Student: How does a nanobody grip a site where leucine and phenylalanine lie among lysines and acidic residues? It has to cover greasy side chains without stranding polar groups.

The target is a DUF3127 domain-containing protein: MKNKITITGKISAILEKEYQGTKTTQVQFLMESDSKGIEVIKVKITKDEDKLKLFKDAIVSIPVSIVAVNGNLYYSQSDYMSVSNHTNKDTQK

The starting nanobody is: QVQLVESGGGVVQPGRSLRLSCAASGFTFSSYIMGWYRQAPGKQRELVARISSDGSETNYADSVKGRFTISRDNSKNTMYLQMNSLKPEDTAVYYCAAAGTEGTYDSNTYWGQGTQVTVSS

Backbone model:
């Protein structure tokens, strides 16, 4: 049985990361929880078409898979993201 | 209907410049994020540059930073890519792409037919 996990939120940062000479795009969200306050959720972007859609303050839903490495959790895009149809930073009054 | 039409591709020697244009119609240009992708033979398509709907934010692939400049003129419904210091590895078909912002009610990505850029001695 597979469960689909989706990260939904406002993009707070977009970074290009390098690991062993390989570049990746990372999106960061600020997520609030009652027990931990504000946490940064980091998602690796794997779908090239979706990179066009990434800007600060865009509201997106990204299907993800989770990989544990040395006790740390990493989120990786597992399918195409959807973008909210109502509000973004570029359309502020 | 949405149309994106690229122009300005060609064959040039290394070190030269080209300017690509993308003329857009069929949507409110100022509400769309625009970008340039490229695809070399046998390679996956990659994002080269993108520009926010109002032009205030730009992003570039590391391989083109400092050499390529994306811009847009919302009064002419046109996006540009100035490509300086061209290298053989820039050889590819270049595609104009458009994606709606969150207020457009449009989740599609639109593509032009592509324009060939060949950099060879």
């Amino acid at each position: 049985m597979k469960n689909k996990i989706t990260i939904t939120g406002k993009i707070s940062a977009i970074l290009e990361k390098e690991y062993q000479g390989t570049k990746t795009t990372q999106v960061q969200f600020l997520m609030e929880s009652d027990s931990k306050g504000i946490e940064v959720i980091k998602v690796k972007i794997t779908k090239d078409e979706d990179k066009l859609k990434l800007f600060k303050d865009a509201i997106v839903s990204i299907p993800v898979s989770i990989v544990a490495v040395n006790g740390n959790l990493y989120y990786s895009q597992s399918d195409y993201m959807s973008v909210s149809n109502h509000t973004n930073k570029d359309t502020q009054k | 209907q949405v149309q994106l039409v690229e122009s300005g591709g060609g064959v040039v020697q290394p070190g030269r410049s080209l300017r690509l244009s993308c003329a857009a119609s069929g949507f409110t240009f100022s509400s769309y994020i625009m970008g340039w992708y490229r695809q070399a033979p046998g390679k996956q398509r990659e994002l080269v540059a993108r520009i926010s709907s109002d032009g205030s934010e730009t992003n570039y692939a590391d391989s083109v930073k400092g050499r390529f400049t994306i811009s847009r003129d919302n009064s002419k419904n046109t996006m540009y890519l100035q490509m300086n210091s061209l290298k053989p590895e820039d050889t590819a078909v270049y595609y104009c792409a458009a994606a709606g912002t969150e207020g457009t009610y449009d989740s599609n990505t639109y593509w032009g037919q592509g324009t060939q850029v060949t950099v060879s001695s």

Tutor: Every structure and binding effect here is predicted, and none is measured. Numbering is sequential along each chain, not by an antibody scheme. Initially, binder I33 rests against target L52 and F55, binder Y37 and R50 hydrogen-bond to the target backbone between D48 and L54, and CDR3 reaches target V83 to T87.

Student: What verdict would you give G35E+S53R for binding the target?

Tutor: Unfavourable; predicted binding goes down. G35 in CDR1 grazes target L52, while S53 in CDR2 has no consistent partner. The mutant cannot be placed reliably, and neither mutation can be blamed alone.

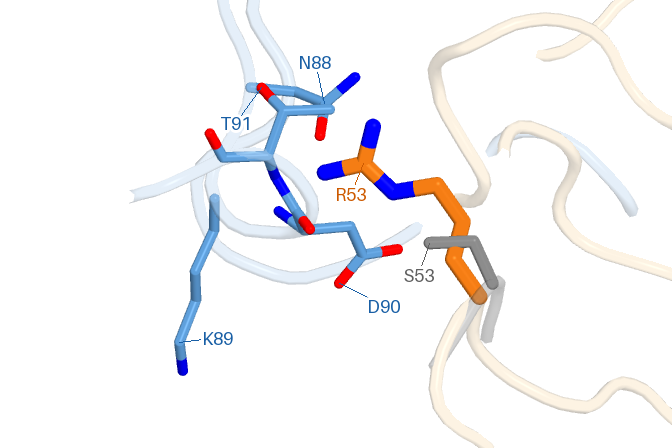
S53R overlaid on the earlier pose, with the old side chain gray, the new one orange and target N88 to T91 blue. The close-ups each come from a single predicted structure, whose polar contacts are dashed; the discussion ignores those that don't recur across predictions.

Student: Is A97M expected to increase affinity?

Tutor: No; a decrease is expected. A97 in CDR3 just brushes target L52. Methionine may need more room than exists there, though no dependable pose emerges to show this.

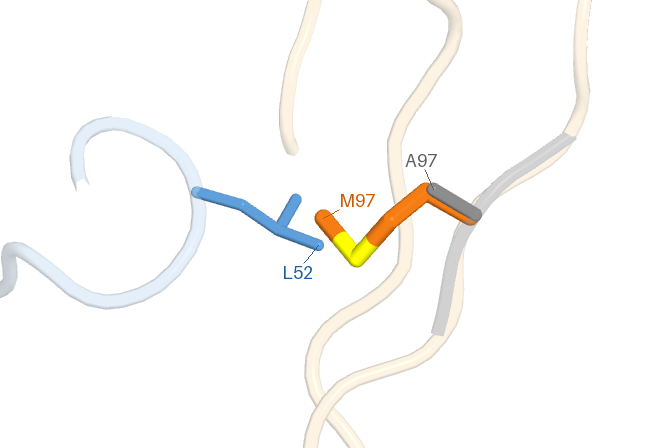
A97M overlaid on the earlier pose, with target L52.

Student: Will T109K let the binder engage the target more strongly?

Tutor: No, less strongly, by prediction. T109 in CDR3 lies against target E49. Lysine beside glutamate sounds attractive, but the mutant's placement is uncertain, and the contacts don't explain the loss.

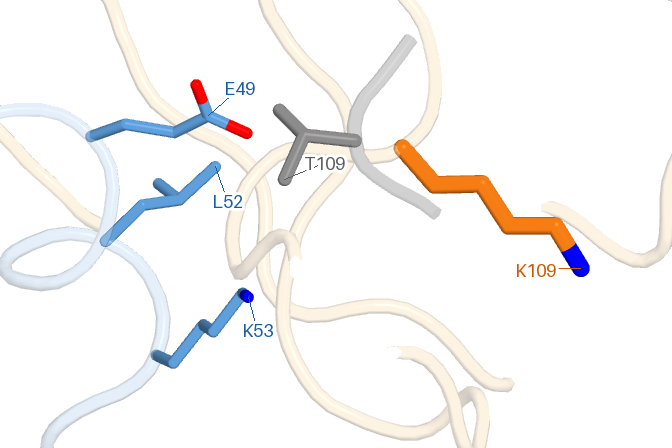
T109K overlaid on the earlier pose, with target E49, L52 and K53.

Student: Can you tell me whether A98F+E102F damages the interface?

Tutor: Yes, predicted binding likely suffers. In CDR3, A98 skims target L52, and E102 meets target V83, S84 and T87. Either ring might crowd its surroundings, but there is no trustworthy complex to check.

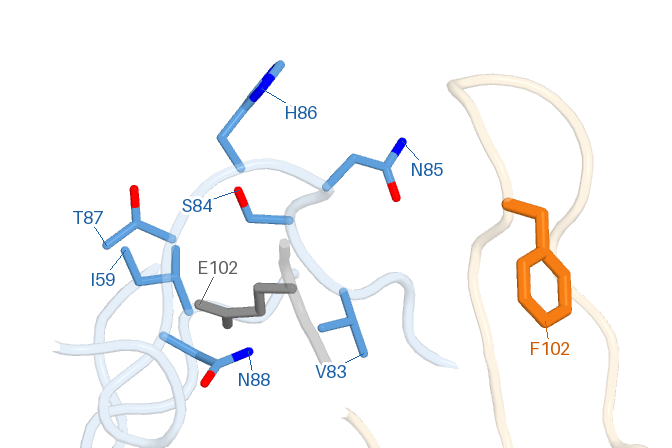
E102F overlaid on the earlier pose, with target I59 and V83 to N88.

Student: Does S52N reduce the binder's affinity?

Tutor: No, computed affinity seems steady. S52 in CDR2 has no lasting target contact, so there may be little to lose. The asparagine variant's pose is unresolved, and the starting sequence remains the working design.

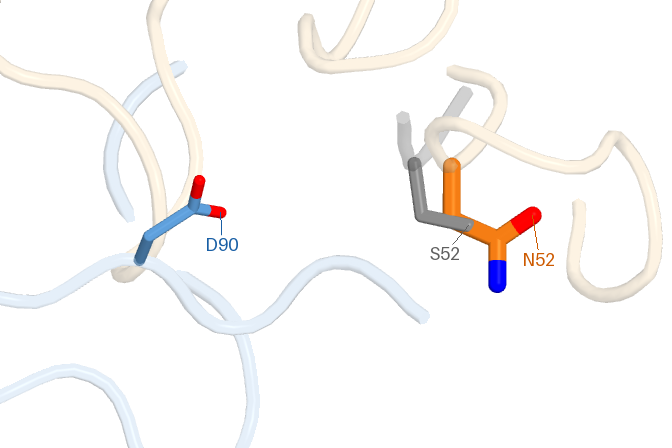
S52N with target D90.

Student: What is your verdict on A99D+T109R?

Tutor: Unfavourable; modelled binding goes down. Binder A99 touches target L52, and binder T109 touches target E49. A carboxylate beside leucine could be costly, but the mutations come together and yield no reliable pose.

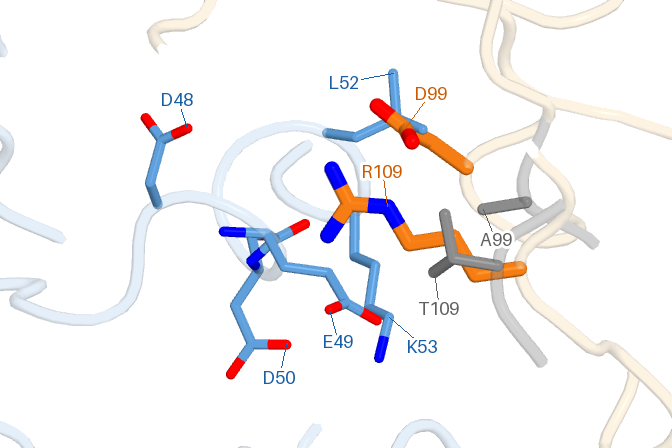
A99D+T109R overlaid on the earlier pose, with target D48, E49, D50, L52 and K53.

Student: Is R50W expected to raise affinity?

Tutor: No; a decrease is expected. R50 in CDR2 hydrogen-bonds to the backbone of target L52 and L54. Tryptophan cannot reproduce arginine's spread of donors, which may be why no clear binding mode emerges.

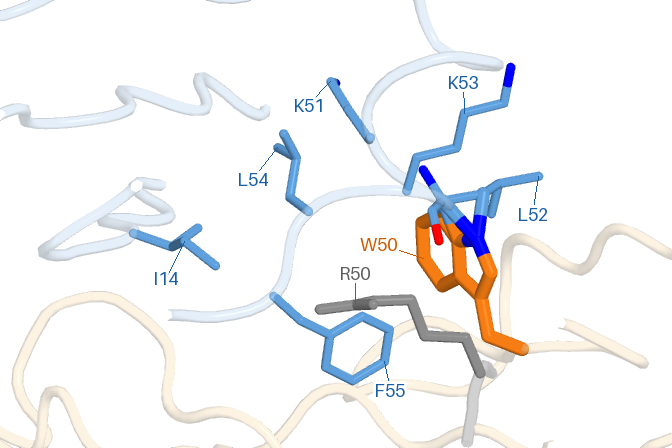
R50W with target I14 and K51 to F55.

Student: Will E57Q let the binder engage more strongly?

Tutor: Yes, more strongly in the prediction, and it joins the working design. E57 in CDR2 hardly reaches target F55, whereas Q57 settles against it; a neutral amide probably suits that ring better than a charge. The pose shifts: binder R45 gains a salt bridge with target D48, binder R50 bonds to the backbone of target K51, and binder A99 leaves target L52.

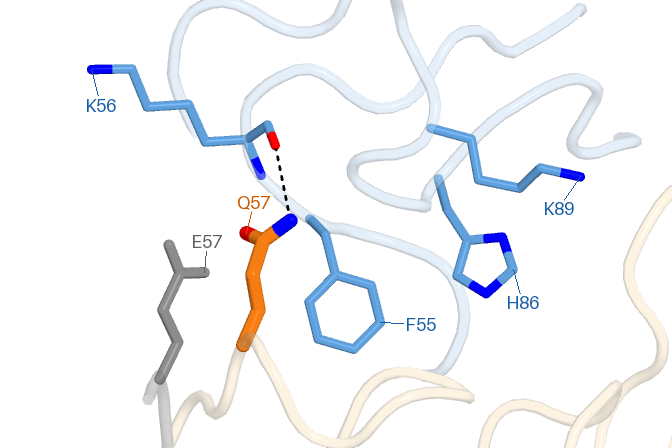
E57Q with target F55, K56, H86 and K89.

Student: Would you say Q57Y damages the interface?

Tutor: Yes, computed binding likely suffers. Binder Q57 already sits against target F55. Tyrosine could in principle stack there, but gives no convincing pose; perhaps the slimmer, flexible amide fits better.

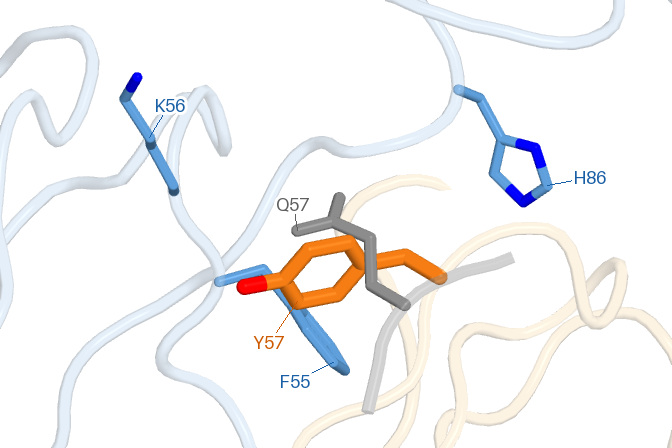
Q57Y with target F55, K56 and H86.

Student: Does S52K reduce affinity?

Tutor: No, predicted affinity seems to increase, so it is kept. Binder S52 now contacts target F55, and lysine does too, possibly laying its longer chain along the ring. Binder A99 regains target L52, while binder E102 loses target S84.

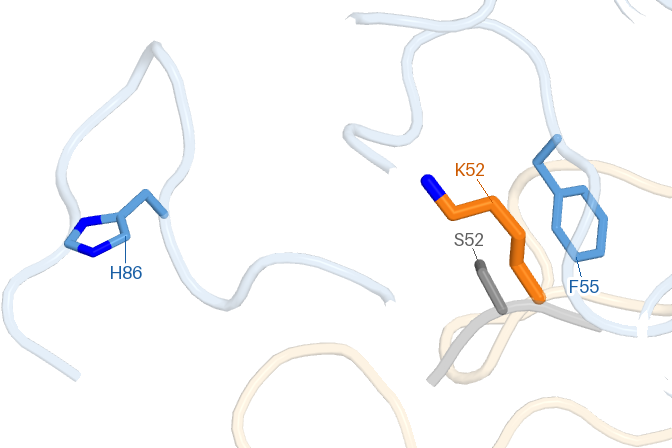
S52K with target F55 and H86.

Student: What verdict does K52G get?

Tutor: Unfavourable; computed binding goes down. Binder K52 leans on target F55, which glycine scarcely reaches. That suggests the side chain itself contributes.

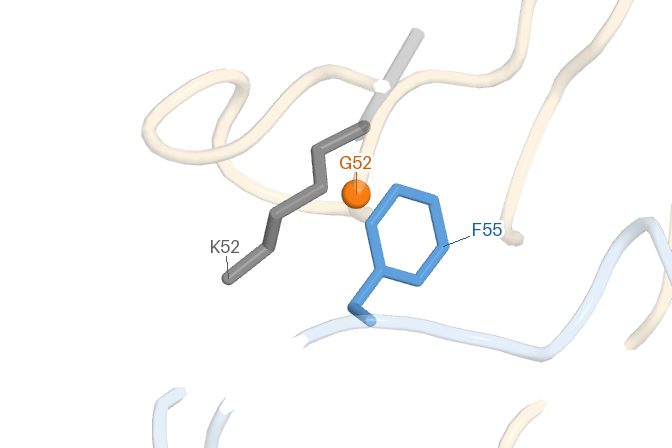
K52G with target F55.

Student: Is K52L expected to increase affinity?

Tutor: No; a large decrease is expected. Leucine still contacts target F55, but the pose moves and binder Q57 loses a hydrogen bond it has by now to the backbone of target K56. The branched shape may fit poorly, so hydrophobicity alone seems insufficient.

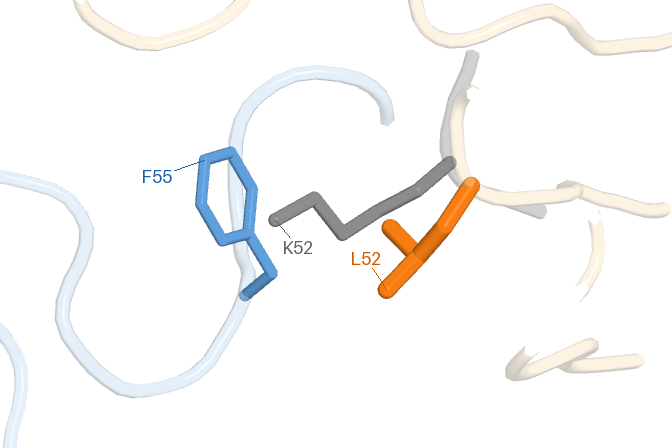
K52L with target F55.

Student: Will I33S let the binder hold the target more strongly?

Tutor: Yes, more strongly as modelled, and it is carried forward. I33 in CDR1 presses against target L52, K53 and F55. Serine keeps the F55 contact and hydrogen-bonds to the L52 backbone. As the pose shifts, binder Q57 meets target K56, and binder S107 bonds to target K53 and V83, although binder Y37 and L47 stop packing against target L52. The smaller, polar residue may let the surfaces settle into better hydrogen bonding.

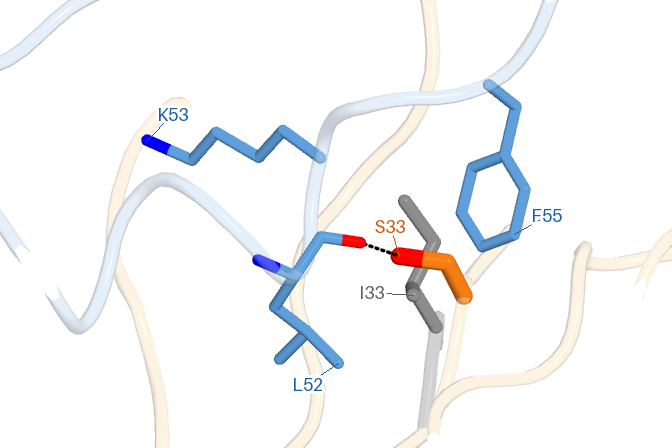
I33S with target L52, K53 and F55.

Student: Can you tell whether Y105Q+S107D harms the interface?

Tutor: No harm; it likely benefits predicted binding, and both mutations enter the working design. In CDR3, position 105 makes only glancing contact before and after. D107 keeps serine's contact with target S82, the bond from its own backbone to target K53, and the bond to target V83's backbone. It adds hydrogen bonds to target S82 and S84, including the S84 backbone. A carboxylate suits those hydroxyl and amide donors, though this round doesn't isolate its effect.

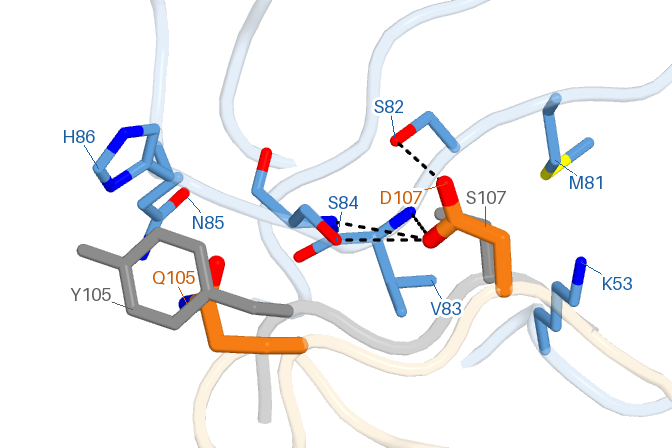
Y105Q+S107D with target K53 and M81 to H86.

Student: Does R50L+Q57I reduce affinity?

Tutor: Yes, modelled affinity seems to fall sharply. Binder R50 bonds to the backbone of target K51 and L54, and binder Q57 to that of target K56. Hydrocarbon side chains cannot make those bonds, a plausible cause, but the mutant has no settled pose and the two effects are inseparable.

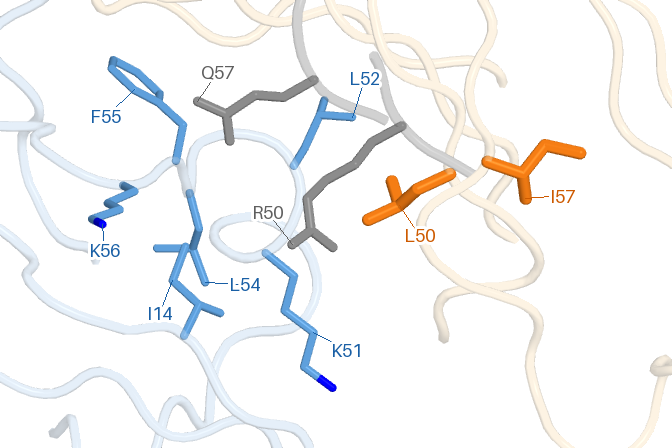
R50L+Q57I with target K51, L52, L54, F55 and K56.

Student: What verdict would you give A97I?

Tutor: Unfavourable; predicted binding goes far down. Isoleucine turns alanine's faint contact with target L52 into real packing. However, binder Y37 loses its bond to target E49's backbone, and binder D107 loses bonds to target K53 and S82. The added bulk apparently disrupts more than it contributes.

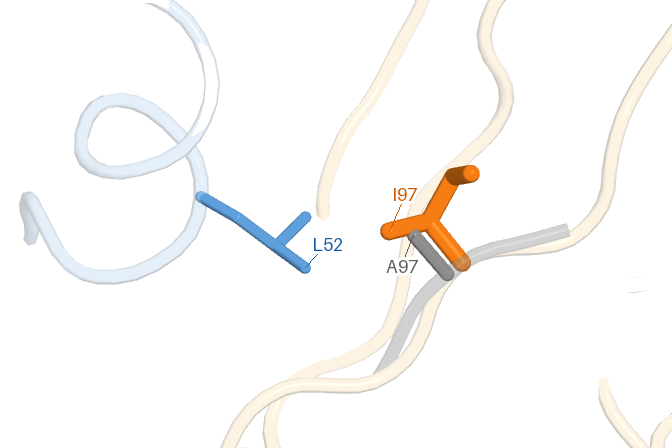
A97I with target L52.

Student: Is S33M+G35R expected to improve affinity?

Tutor: No; a steep drop is expected. Methionine lacks the hydroxyl that lets binder S33 bond to target L52's backbone, and arginine brings bulk and charge beside that same leucine. Either could matter, and the new contacts are uncertain.

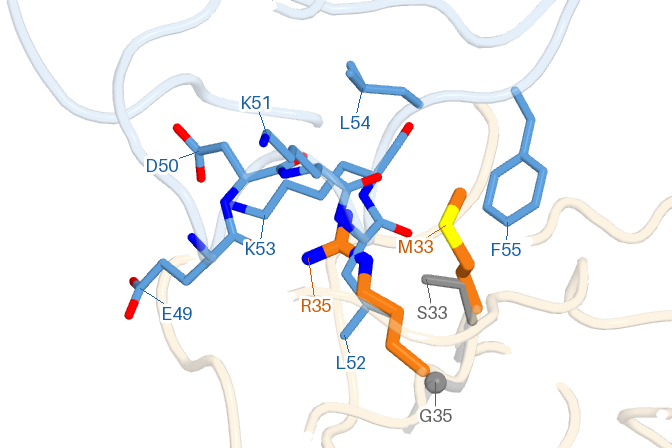
S33M+G35R overlaid on the earlier pose, with target E49 to F55.

Student: Will G35I let the binder engage more strongly?

Tutor: No, far less strongly, by prediction. Binder G35 only skirts target L52, and isoleucine gives no credible pose. Acidic, basic and hydrophobic replacements all accompany losses, suggesting a lack of room, though only isoleucine is tried alone.

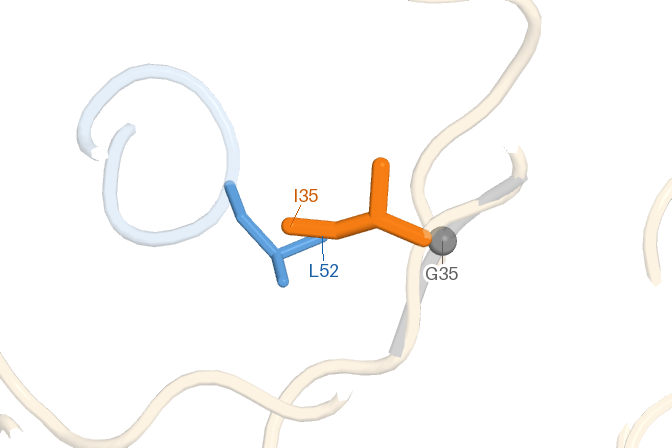
G35I overlaid on the earlier pose, with target L52.

Student: Can you tell me whether K52G damages the interface of the current working design?

Tutor: Yes, computed binding likely suffers badly. Glycine again gives up most of lysine's contact with target F55. The penalty is larger than before, a difference the contacts leave unexplained.

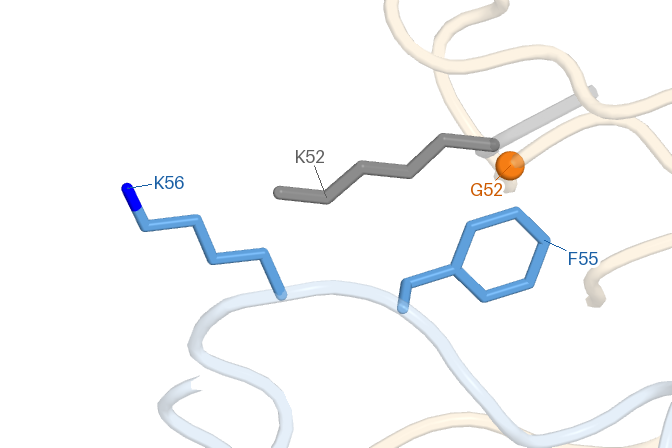
K52G with target F55 and K56.

Student: Which design comes out best overall?

Tutor: The one carrying I33S+S52K+E57Q+Y105Q+S107D. It is predicted to bind far better than the start, with a confidently modelled interface.

Its sequence is: QVQLVESGGGVVQPGRSLRLSCAASGFTFSSYSMGWYRQAPGKQRELVARIKSDGSQTNYADSVKGRFTISRDNSKNTMYLQMNSLKPEDTAVYYCAAAGTEGTQDDNTYWGQGTQVTVSS

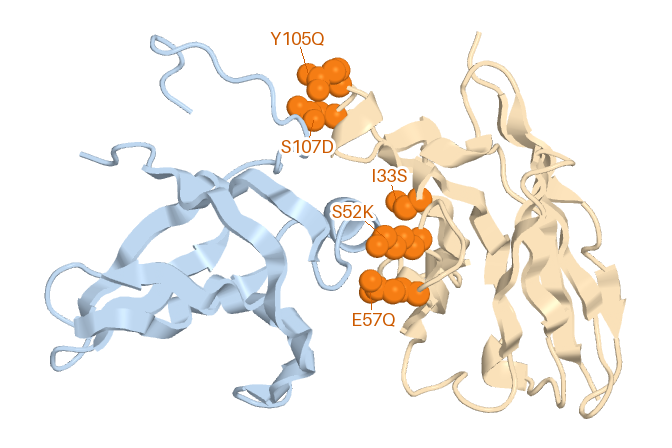
The whole final complex, with the target pale blue, the binder pale orange and the side chains that differ from the start as orange spheres.

Student: So what does this target want from a binder?

Tutor: The predictions favour hydrogen bonds to its exposed backbone, combined with close packing around target L52 and F55. On the binder, that means a small hydroxyl at 33, arginine's donors at 50, a neutral amide at 57 and lysine's long, unbranched chain at 52. All four touch target F55. Aspartate at binder 107, introduced together with Q105, suits the donors along target S82 to S84.

The framework also takes part in the modelled interface, although no round tests it. Binder Y37 bonds to the backbone of target D48 and E49, while binder R45 and D62 form salt bridges with target D48 and K23, respectively.

The predictions also favour keeping binder G35 and A97 small and retaining T109. They argue against adding bulk near target L52, putting glycine or leucine at binder 52, and trading the side chains that bond to the target backbone for larger or greasier ones.